Design review of an antibody Fv against a PadR-like transcriptional regulator

The target is a transcriptional regulator of the PadR-like family, from Bacillota.

Target sequence: MNELILKKYIPMTETTYYTLLALNEPRHGYAIMQFISELTQKRIQMGTGTLYTMLGRLVEDRLIKIVSQDSVKKVYHITEEGNELIKMEIDRLTHQLENGEQIYGK

Starting Fv, numbered sequentially along each chain: VH: QVQLVQSGAEVKKPGASVKVSCKASGYTFILYNIHWVRQAPGQGLEWMGYINPRDGDTKYNEKFKGKATMTSDTSASTAYMELSSLRSDDTAVYYCARSGYYRQYLDYWGQGTTVTVSS VL: DIVMTQSPSTLSASVGDRVTITCKASQSIKKKLAWYQQKPGKAPKLLISDAKTLQSGVPSRFSGSGSGTEFTLTISSLQPDDFATYFCQQYKTTPLTFGQGTKLEIK

The predicted pose of the binder on its target:
């Protein structure tokens, strides 16, 4: 992983964050949208255009990979580099939460 | 396969110095802090400090300031700890271990390096 | 510095027993506590982070609980591989500090 990828993705957008979480297991695009909607109790409901633009970028940056495809759908999965990135973001978010709680209460 | 491989055992006389190495593999070296932890014979674990290999920043346990110097070489994915002015009570096993930047639990450890200081 | 105190220092138990090891912090560390297992001549191995989060590859018979100042590590049905020394560690603030260890011995 290089500094350009770190700078591009840290801090991470919510949509990228939840897409990487959804791809902890192999999933196709509809399953990704369904997983994110259920996980966030419908707070995040991604449109297909937004999702596939982001999936293309994540594949290009080698944070996810296509693990199977047929004529109609592709199945995506997070890479080891993507796993490193999501873990770094989780650590950053945990620290940010702790800082907020320290200053503004319990 | 995250792995931290440390340099071999050292036998030193009082007053000498020693430099222990910790070579990392299987992950992106600059994304994690490297900590040093000592364990004297028959004793518990004692945190000595860490280095952040991304920017070279260090944090030392006050007990080891002036005794330990922590450095890293990002091109070699290797962290180092130098102990100076060795005394017999510096005899211990020295471990390197990694953590995230903020939540500093130690998820992978090196095998340990035994440093023996005797006259 | 935050002092971590483990009890008991030594625990004798038999295969199949349920065992509990306690770790007390001198001030609140919230949930910033890790548990390690160490066998003679080996490096410590991380078992649990954030007081309760089981690490990948660690058997489900291990569990952690607690927050604030009091924490427990529980082994629900002791196996031969579990006889070792166990350490808690706080990471709320530097210096990072460990408990003195609990040696779990076969009865």
């Amino acid at each position: 992983m290089n500094e350009l990828i770190l700078k591009k993705y840290i801090p991470m957008t919510e949509t990228t964050y939840y897409t990487l979480l959804a791809l902890n297991e192999p999933r196709h695009g509809y399953a990704i949208m369904q997983f994110i909607s259920e996980l966030t109790q419908k707070r995040i409901q991604m449109g297909t255009g937004t999702l596939y633009t982001m999936l293309g970028r994540l594949v290009e940056d080698r944070l996810i990979k296509i693990v199977s495809q047929d004529s109609v759908k592709k199945v995506y999965h997070i890479t080891e580099e993507g796993n490193e990135l999501i873990k770094m973001e989780i650590d950053r978010l945990t620290h940010q939460l702790e800082n907020g709680e320290q200053i503004y209460g319990k | 396969q995250v792995q931290l491989v440390q340099s071999g055992a050292e036998v030193k006389k009082p007053g000498a110095s020693v430099k222990v190495s910790c070579k990392a593999s299987g992950y992106t070296f600059i994304l994690y802090n490297i900590h040093w932890v000592r364990q004297a014979p028959g004793q518990g674990l004692e945190w000595m400090g860490y280095i952040n290999p991304r920017d070279g920043d260090t944090k030392y346990n006050e007990k080891f300031k002036g005794k330990a110097t922590m450095t890293s070489d990002t091109s070699a994915s290797t962290a180092y700890m130098e102990l100076s002015s060795l005394r017999s009570d510096d005899t211990a096993v020295y471990y390197c271990a990694r953590s995230g930047y903020y939540r500093q639990y130690l998820d992978y450890w090196g095998q340990g390096t035994t440093v023996t200081v005797s006259s | 510095d935050i002092v971590m105190t483990q009890s008991p220092s030594t625990l004798s138990a038999s295969v199949g027993d349920r065992v509990t090891i306690t770790c007390k912090a001198s001030q609140s560390i919230k949930k910033k506590l890790a548990w390690y297992q160490q066998k003679p001549g080996k490096a410590p191995k991380l078992l649990i982070s954030d007081a309760k989060t089981l690490q990948s590859g660690v058997p489900s018979r291990f569990s952690g609980s607690g927050s604030g100042t009091e924490f427990t590590l529980t082994i629900s049905s002791l196996q031969p591989d579990d006889f070792a020394t166990y350490f808690c560690q706080q990471y709320k603030t530097t210096p990072l500090t460990f408990g003195q260890g609990t040696k779990l011995e076969i009865k």

All structures and binding changes described here are computational predictions, and none has been confirmed by measurement.

Carrying heavy-chain D55N, the binder is predicted to bind about as well as the starting design, which remains the current lead. The mutation removes a negative charge from CDR-H2 while keeping the size of the side chain. Neither design has a reliably modelled position on the target, so there are no contacts to compare.

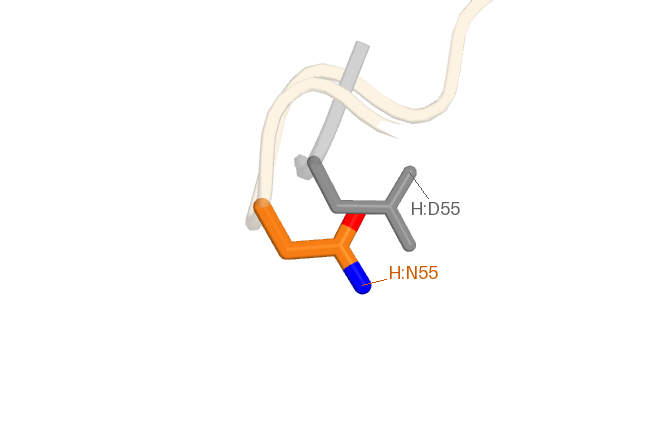
Heavy-chain D55N, with no target residue near enough to draw; close-ups show the old side chain in gray, the new one in orange and any target residues in blue. Only one of the repeated predictions is pictured each time, with dashes for its possible hydrogen bonds; the text counts only contacts that most of the models share.

Upon heavy-chain Y102W, the complex is predicted to form less readily than with the current lead, and the mutation is dropped. Tryptophan keeps this CDR-H3 position aromatic but enlarges the ring system and gives up the hydroxyl. The binding mode is uncertain both before and after, so the loss cannot be traced to a contact.

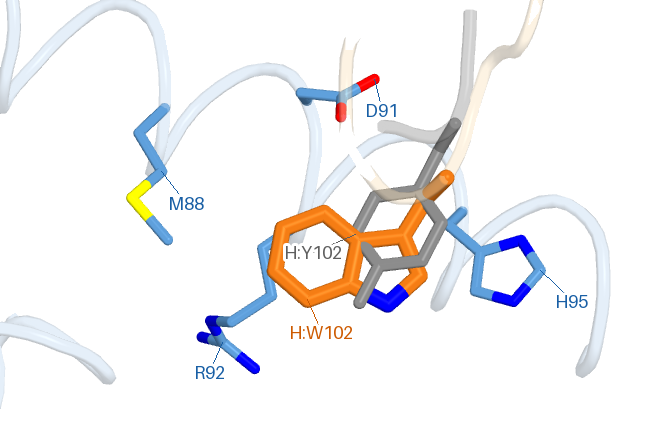
Heavy-chain Y102W, with target M88, D91, R92 and H95.

The computed outcome of heavy-chain R54Y is a less stable complex, so R54 stays. A flexible, positively charged side chain in CDR-H2 becomes a neutral ring. The charge may be useful, but with neither design settling into a clear placement, that is only an inference.

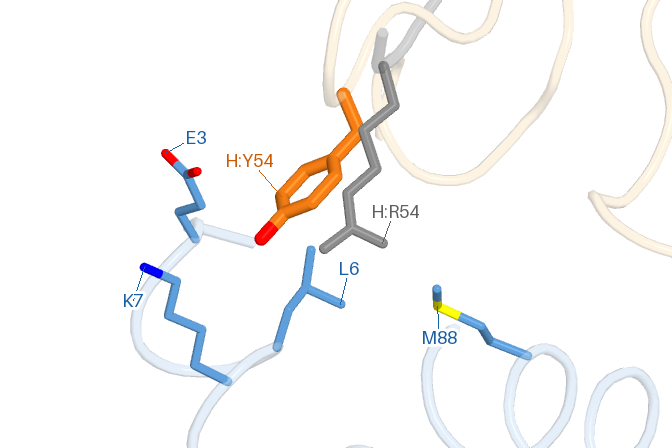
Heavy-chain R54Y, with target E3, L6, K7 and M88.

With heavy-chain L31V, the binder is predicted to bind far better than the current lead, and this variant takes its place. The Fv now adopts a defined position, in which V31 of CDR-H1 rests against target L6 and M88. These two hydrophobic helix residues are distant in sequence but form one patch. Valine is shorter than leucine and branches closer to the backbone, so it plausibly covers the patch while letting the surrounding loops approach the target.

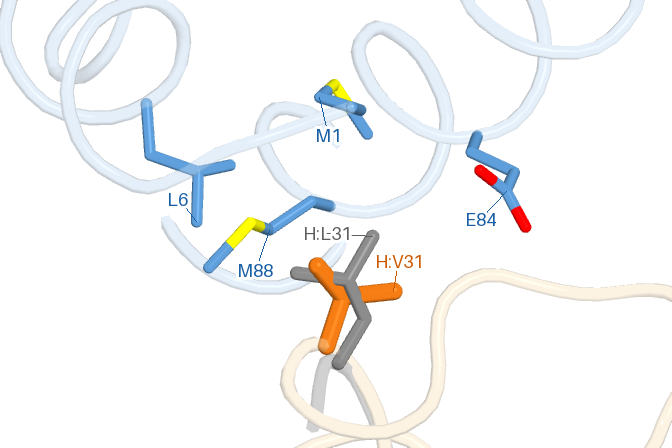
Heavy-chain L31V, with target M1, L6, E84 and M88.

Upon heavy-chain Y102L, the complex is expected to form far less readily, and the variant is set aside. In the current lead, Y102 hydrogen-bonds through its backbone to target D91 and lies against D91, R92 and H95. With leucine, the Fv can no longer be placed with confidence. Leucine has the same backbone groups to offer, which suggests that the tyrosine side chain matters and that hydrophobic bulk alone cannot replace it.

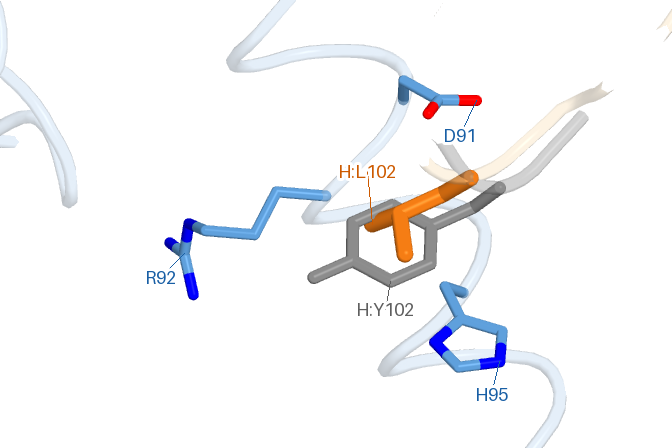
Heavy-chain Y102L, with target D91, R92 and H95.

Heavy-chain Y102S is predicted to destabilize the complex severely, and the current lead is kept. Serine retains a hydroxyl but has no ring to spread across target D91, R92 and H95, and the modelled binding mode becomes uncertain. A small polar group close to the backbone probably leaves too much of this surface uncovered.

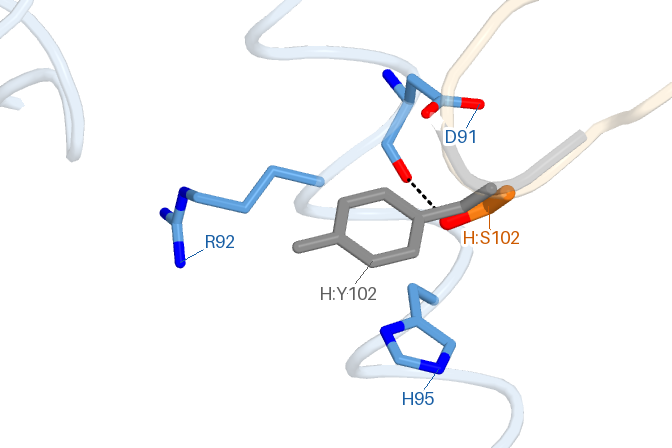
Heavy-chain Y102S, with target D91, R92 and H95.

Carrying heavy-chain T28K, the binder is greatly impaired in predicted binding, so the mutation is not kept. In the current lead, T28 of CDR-H1 touches target M1 and hydrogen-bonds to target E84 through both its backbone and its side chain. Lysine might seem a natural partner for that glutamate, yet the variant has no dependable placement. A long, flexible side chain may be unable to reproduce the close fit of threonine.

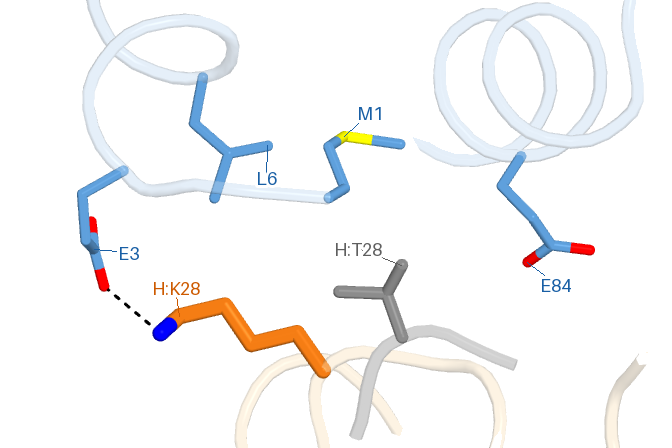
Heavy-chain T28K, with target M1, E3, L6 and E84.

Upon heavy-chain Y27N, the complex is predicted to form about as readily as before. Y27 in CDR-H1 only grazes target E84, whereas N27 makes a backbone-to-backbone hydrogen bond with target M1 and both hydrogen-bonds to and rests against target E81. Heavy-chain I30 and V31 gain contact with target N2 and M1, respectively. Meanwhile, heavy-chain T28 exchanges its hydrogen bonds to target E84 for simple packing. The gains and losses appear to cancel, and the current lead keeps Y27.

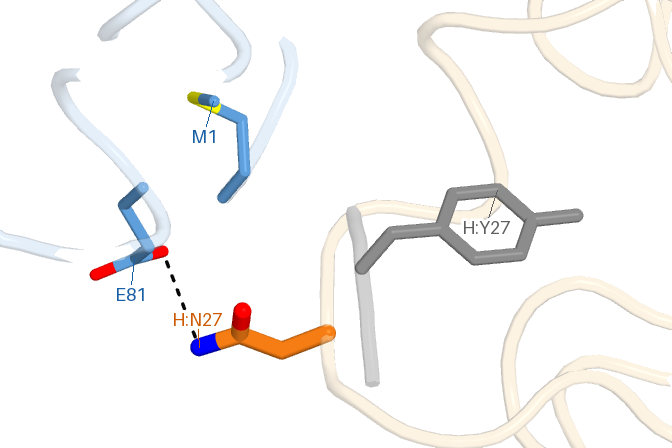
Heavy-chain Y27N, with target M1 and E81 and the earlier binder superimposed on the new pose.

The predicted outcome of heavy-chain T28D is a much less stable complex, and T28 is retained. The defined arrangement around target M1 and E84 gives way to an uncertain one. Aspartate could be repelled by E84, but lysine also fares badly, so the sign of the charge cannot be the whole explanation. Both results fit a site that prefers a compact, neutral side chain.

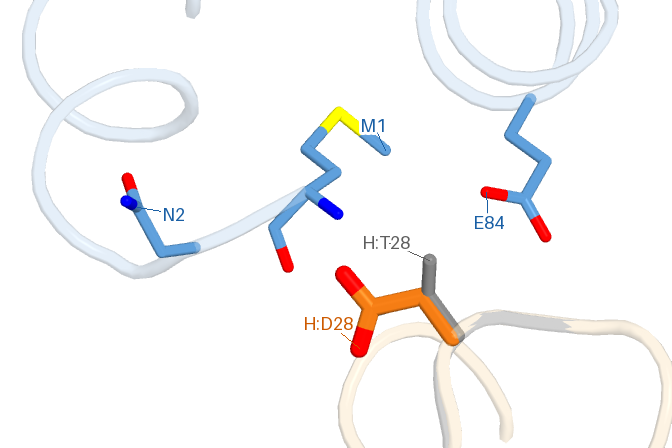
Heavy-chain T28D, superimposed on the earlier design's pose, with target M1, N2 and E84.

With heavy-chain Y102K, the binder is expected to bind far more weakly than the current lead, which stands. Lysine could in principle pair with target D91, but it also brings positive charge near target R92 and removes the ring from beside H95. No reliable binding mode emerges. As with leucine and serine, losing the tyrosine's fit is a likely cause.

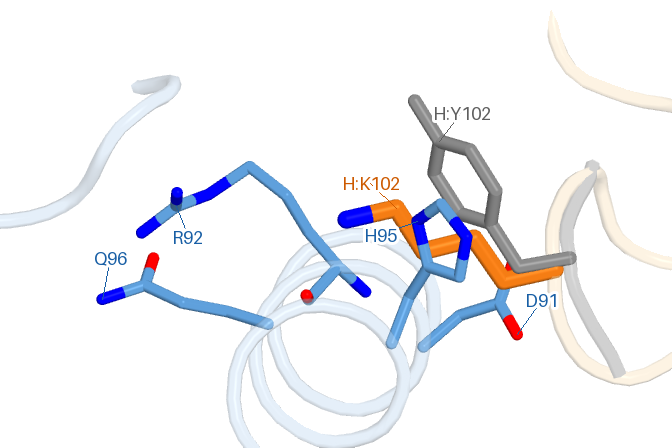
Heavy-chain Y102K, superimposed on the earlier design's pose, with target D91, R92, H95 and Q96.

Upon heavy-chain R54E, the modelled complex forms far less readily, and the mutation is discarded. R54 makes a salt bridge with target E3 in the current lead, while the variant has no well-defined position. Reversing the charge would put one carboxylate opposite another. Together with the milder loss from tyrosine in the starting design, this suggests that a positive charge is valuable here.

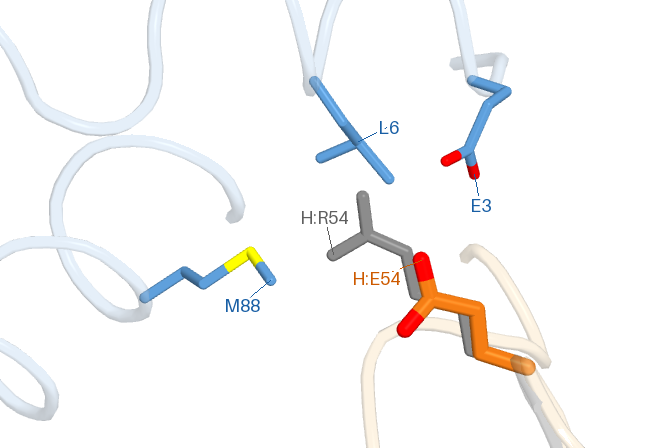
Heavy-chain R54E, superimposed on the earlier design's pose, with target E3, L6 and M88.

Carrying light-chain K32Y, the binder improves in predicted binding and becomes the current lead, with heavy-chain L31V retained. K32 in CDR-L1 forms a salt bridge with target E98, and the tyrosine that replaces it hydrogen-bonds to that glutamate and lies against it. Light-chain K30 now forms its own salt bridge with E98, and heavy-chain R54 gains contact with target L6. The benefit may come from adding the ring's packing surface while a neighboring lysine takes over the charge pairing.

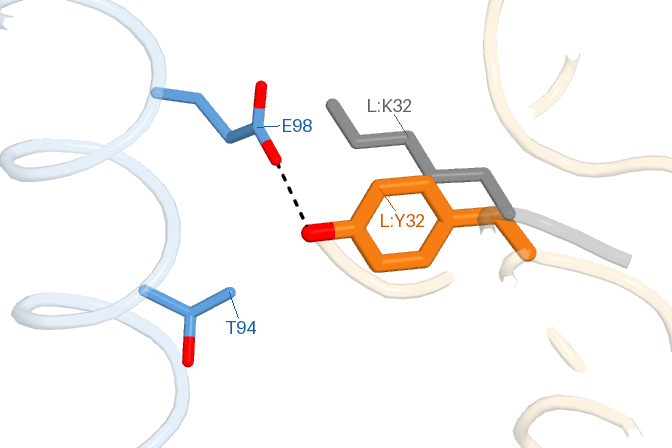
Light-chain K32Y, with target T94 and E98.

Upon heavy-chain V31L, which restores the starting residue, the complex is predicted to form far less readily, so valine stays. Both side chains contact target L6, E84 and M88, and the difference shows up in the residues around them: heavy-chain I30 and R54 both lose their packing against L6. The longer leucine probably holds them away from the target. This agrees with the earlier gain from L31V and shows how a residue can keep its own contacts while disturbing those nearby.

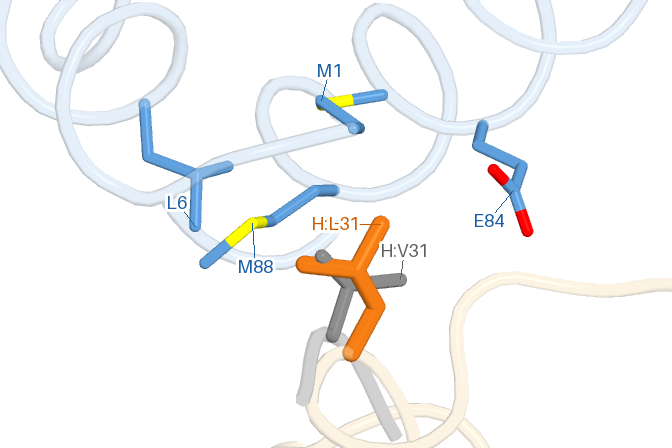
Heavy-chain V31L, with target M1, L6, E84 and M88.

The computed outcome of heavy-chain G100L is a more stable complex, and the mutation joins heavy-chain L31V and light-chain K32Y in the current lead. Glycine at this CDR-H3 position makes only marginal contact with target D91, whereas leucine packs against it. Leucine cannot pair with the aspartate's charge, so the likely benefit is filling space beside a residue that the loop already holds. Replacing glycine may also make the loop less flexible.

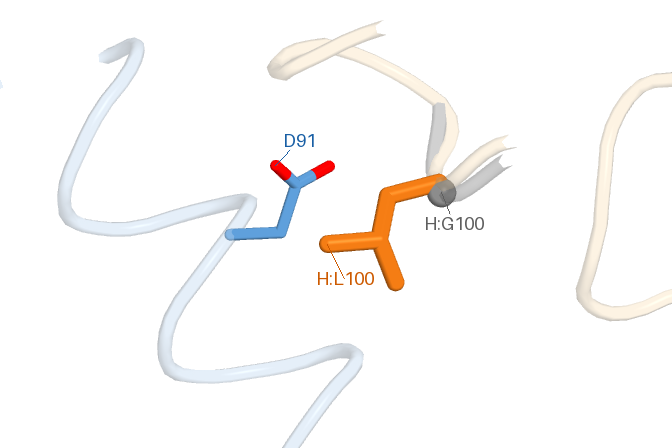
Heavy-chain G100L, with target D91.

With heavy-chain N33Y, predicted binding is essentially unchanged from the current lead, and the mutation is not carried forward. Neither asparagine nor tyrosine at this CDR-H1 position makes a persistent contact with the target. The larger side chain apparently finds nothing to engage.

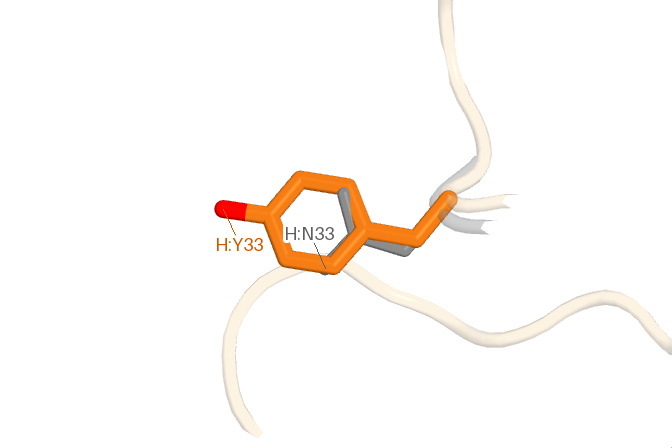
Heavy-chain N33Y, with no target residue near enough to draw.

Upon heavy-chain Y102R, the complex is expected to form far less readily, and the current lead keeps its tyrosine. Arginine preserves the backbone hydrogen bond to target D91 and the packing against H95, and it adds packing against D91 and a hydrogen bond to H95. These contacts do not explain the loss. Confining a flexible, charged side chain near target R92 may cost more than the added interactions return.

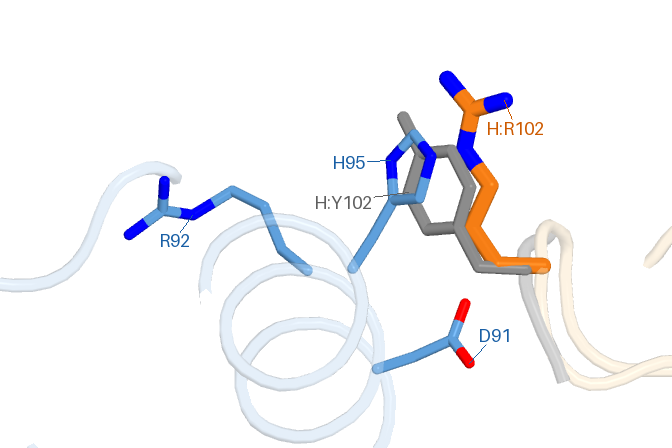
Heavy-chain Y102R, with target D91, R92 and H95.

The best design overall carries heavy-chain L31V/G100L and light-chain K32Y. It is predicted to bind far better than the starting design, and its interface is modelled with moderate confidence.

Final Fv: VH: QVQLVQSGAEVKKPGASVKVSCKASGYTFIVYNIHWVRQAPGQGLEWMGYINPRDGDTKYNEKFKGKATMTSDTSASTAYMELSSLRSDDTAVYYCARSLYYRQYLDYWGQGTTVTVSS VL: DIVMTQSPSTLSASVGDRVTITCKASQSIKKYLAWYQQKPGKAPKLLISDAKTLQSGVPSRFSGSGSGTEFTLTISSLQPDDFATYFCQQYKTTPLTFGQGTKLEIK

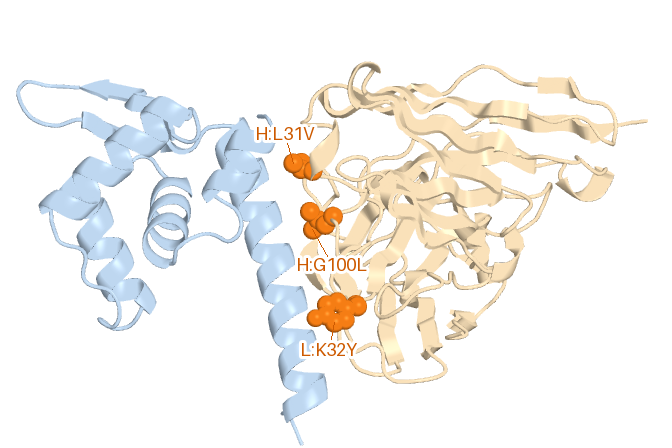
The whole final complex, with the target in pale blue, the binder in pale orange and the side chains that differ from the start as orange spheres.

The predictions favor a binder that fits closely over the hydrophobic patch at target L6 and M88 and supplies partners for the acidic residues nearby. At the patch, heavy-chain position 31 does much better with compact valine than with leucine, supported by heavy-chain I30 and R54 against L6 and Y101 against M88. Beside it, heavy-chain position 28 favors a small, neutral threonine facing target E84, and position 54 favors a positively charged arginine facing target E3.

Along the helical stretch from target D91 to E101, the modelled interface centers on CDR-H3. Heavy-chain Y101, Y102 and R103 hydrogen-bond to D91 through their backbones, and R103 adds a salt bridge, although no variant tests Y101 or R103. Heavy-chain position 100 favors leucine over glycine, and position 102, against target H95, favors tyrosine over every replacement tried. Farther along, the preferred arrangement has light-chain Y32 against target T94 and E98, with light-chain K30 pairing with E98 and E101.

The predictions argue against lengthening heavy-chain V31 to leucine, placing either charge at heavy-chain position 28, removing the positive charge of heavy-chain R54 or replacing heavy-chain Y102. Heavy-chain D55N, Y27N and N33Y offer no clear gain. Although the site is acidic, every variant that introduces a lysine or arginine is predicted to bind much more weakly, and the computed gains all come from neutral side chains that appear to improve the fit.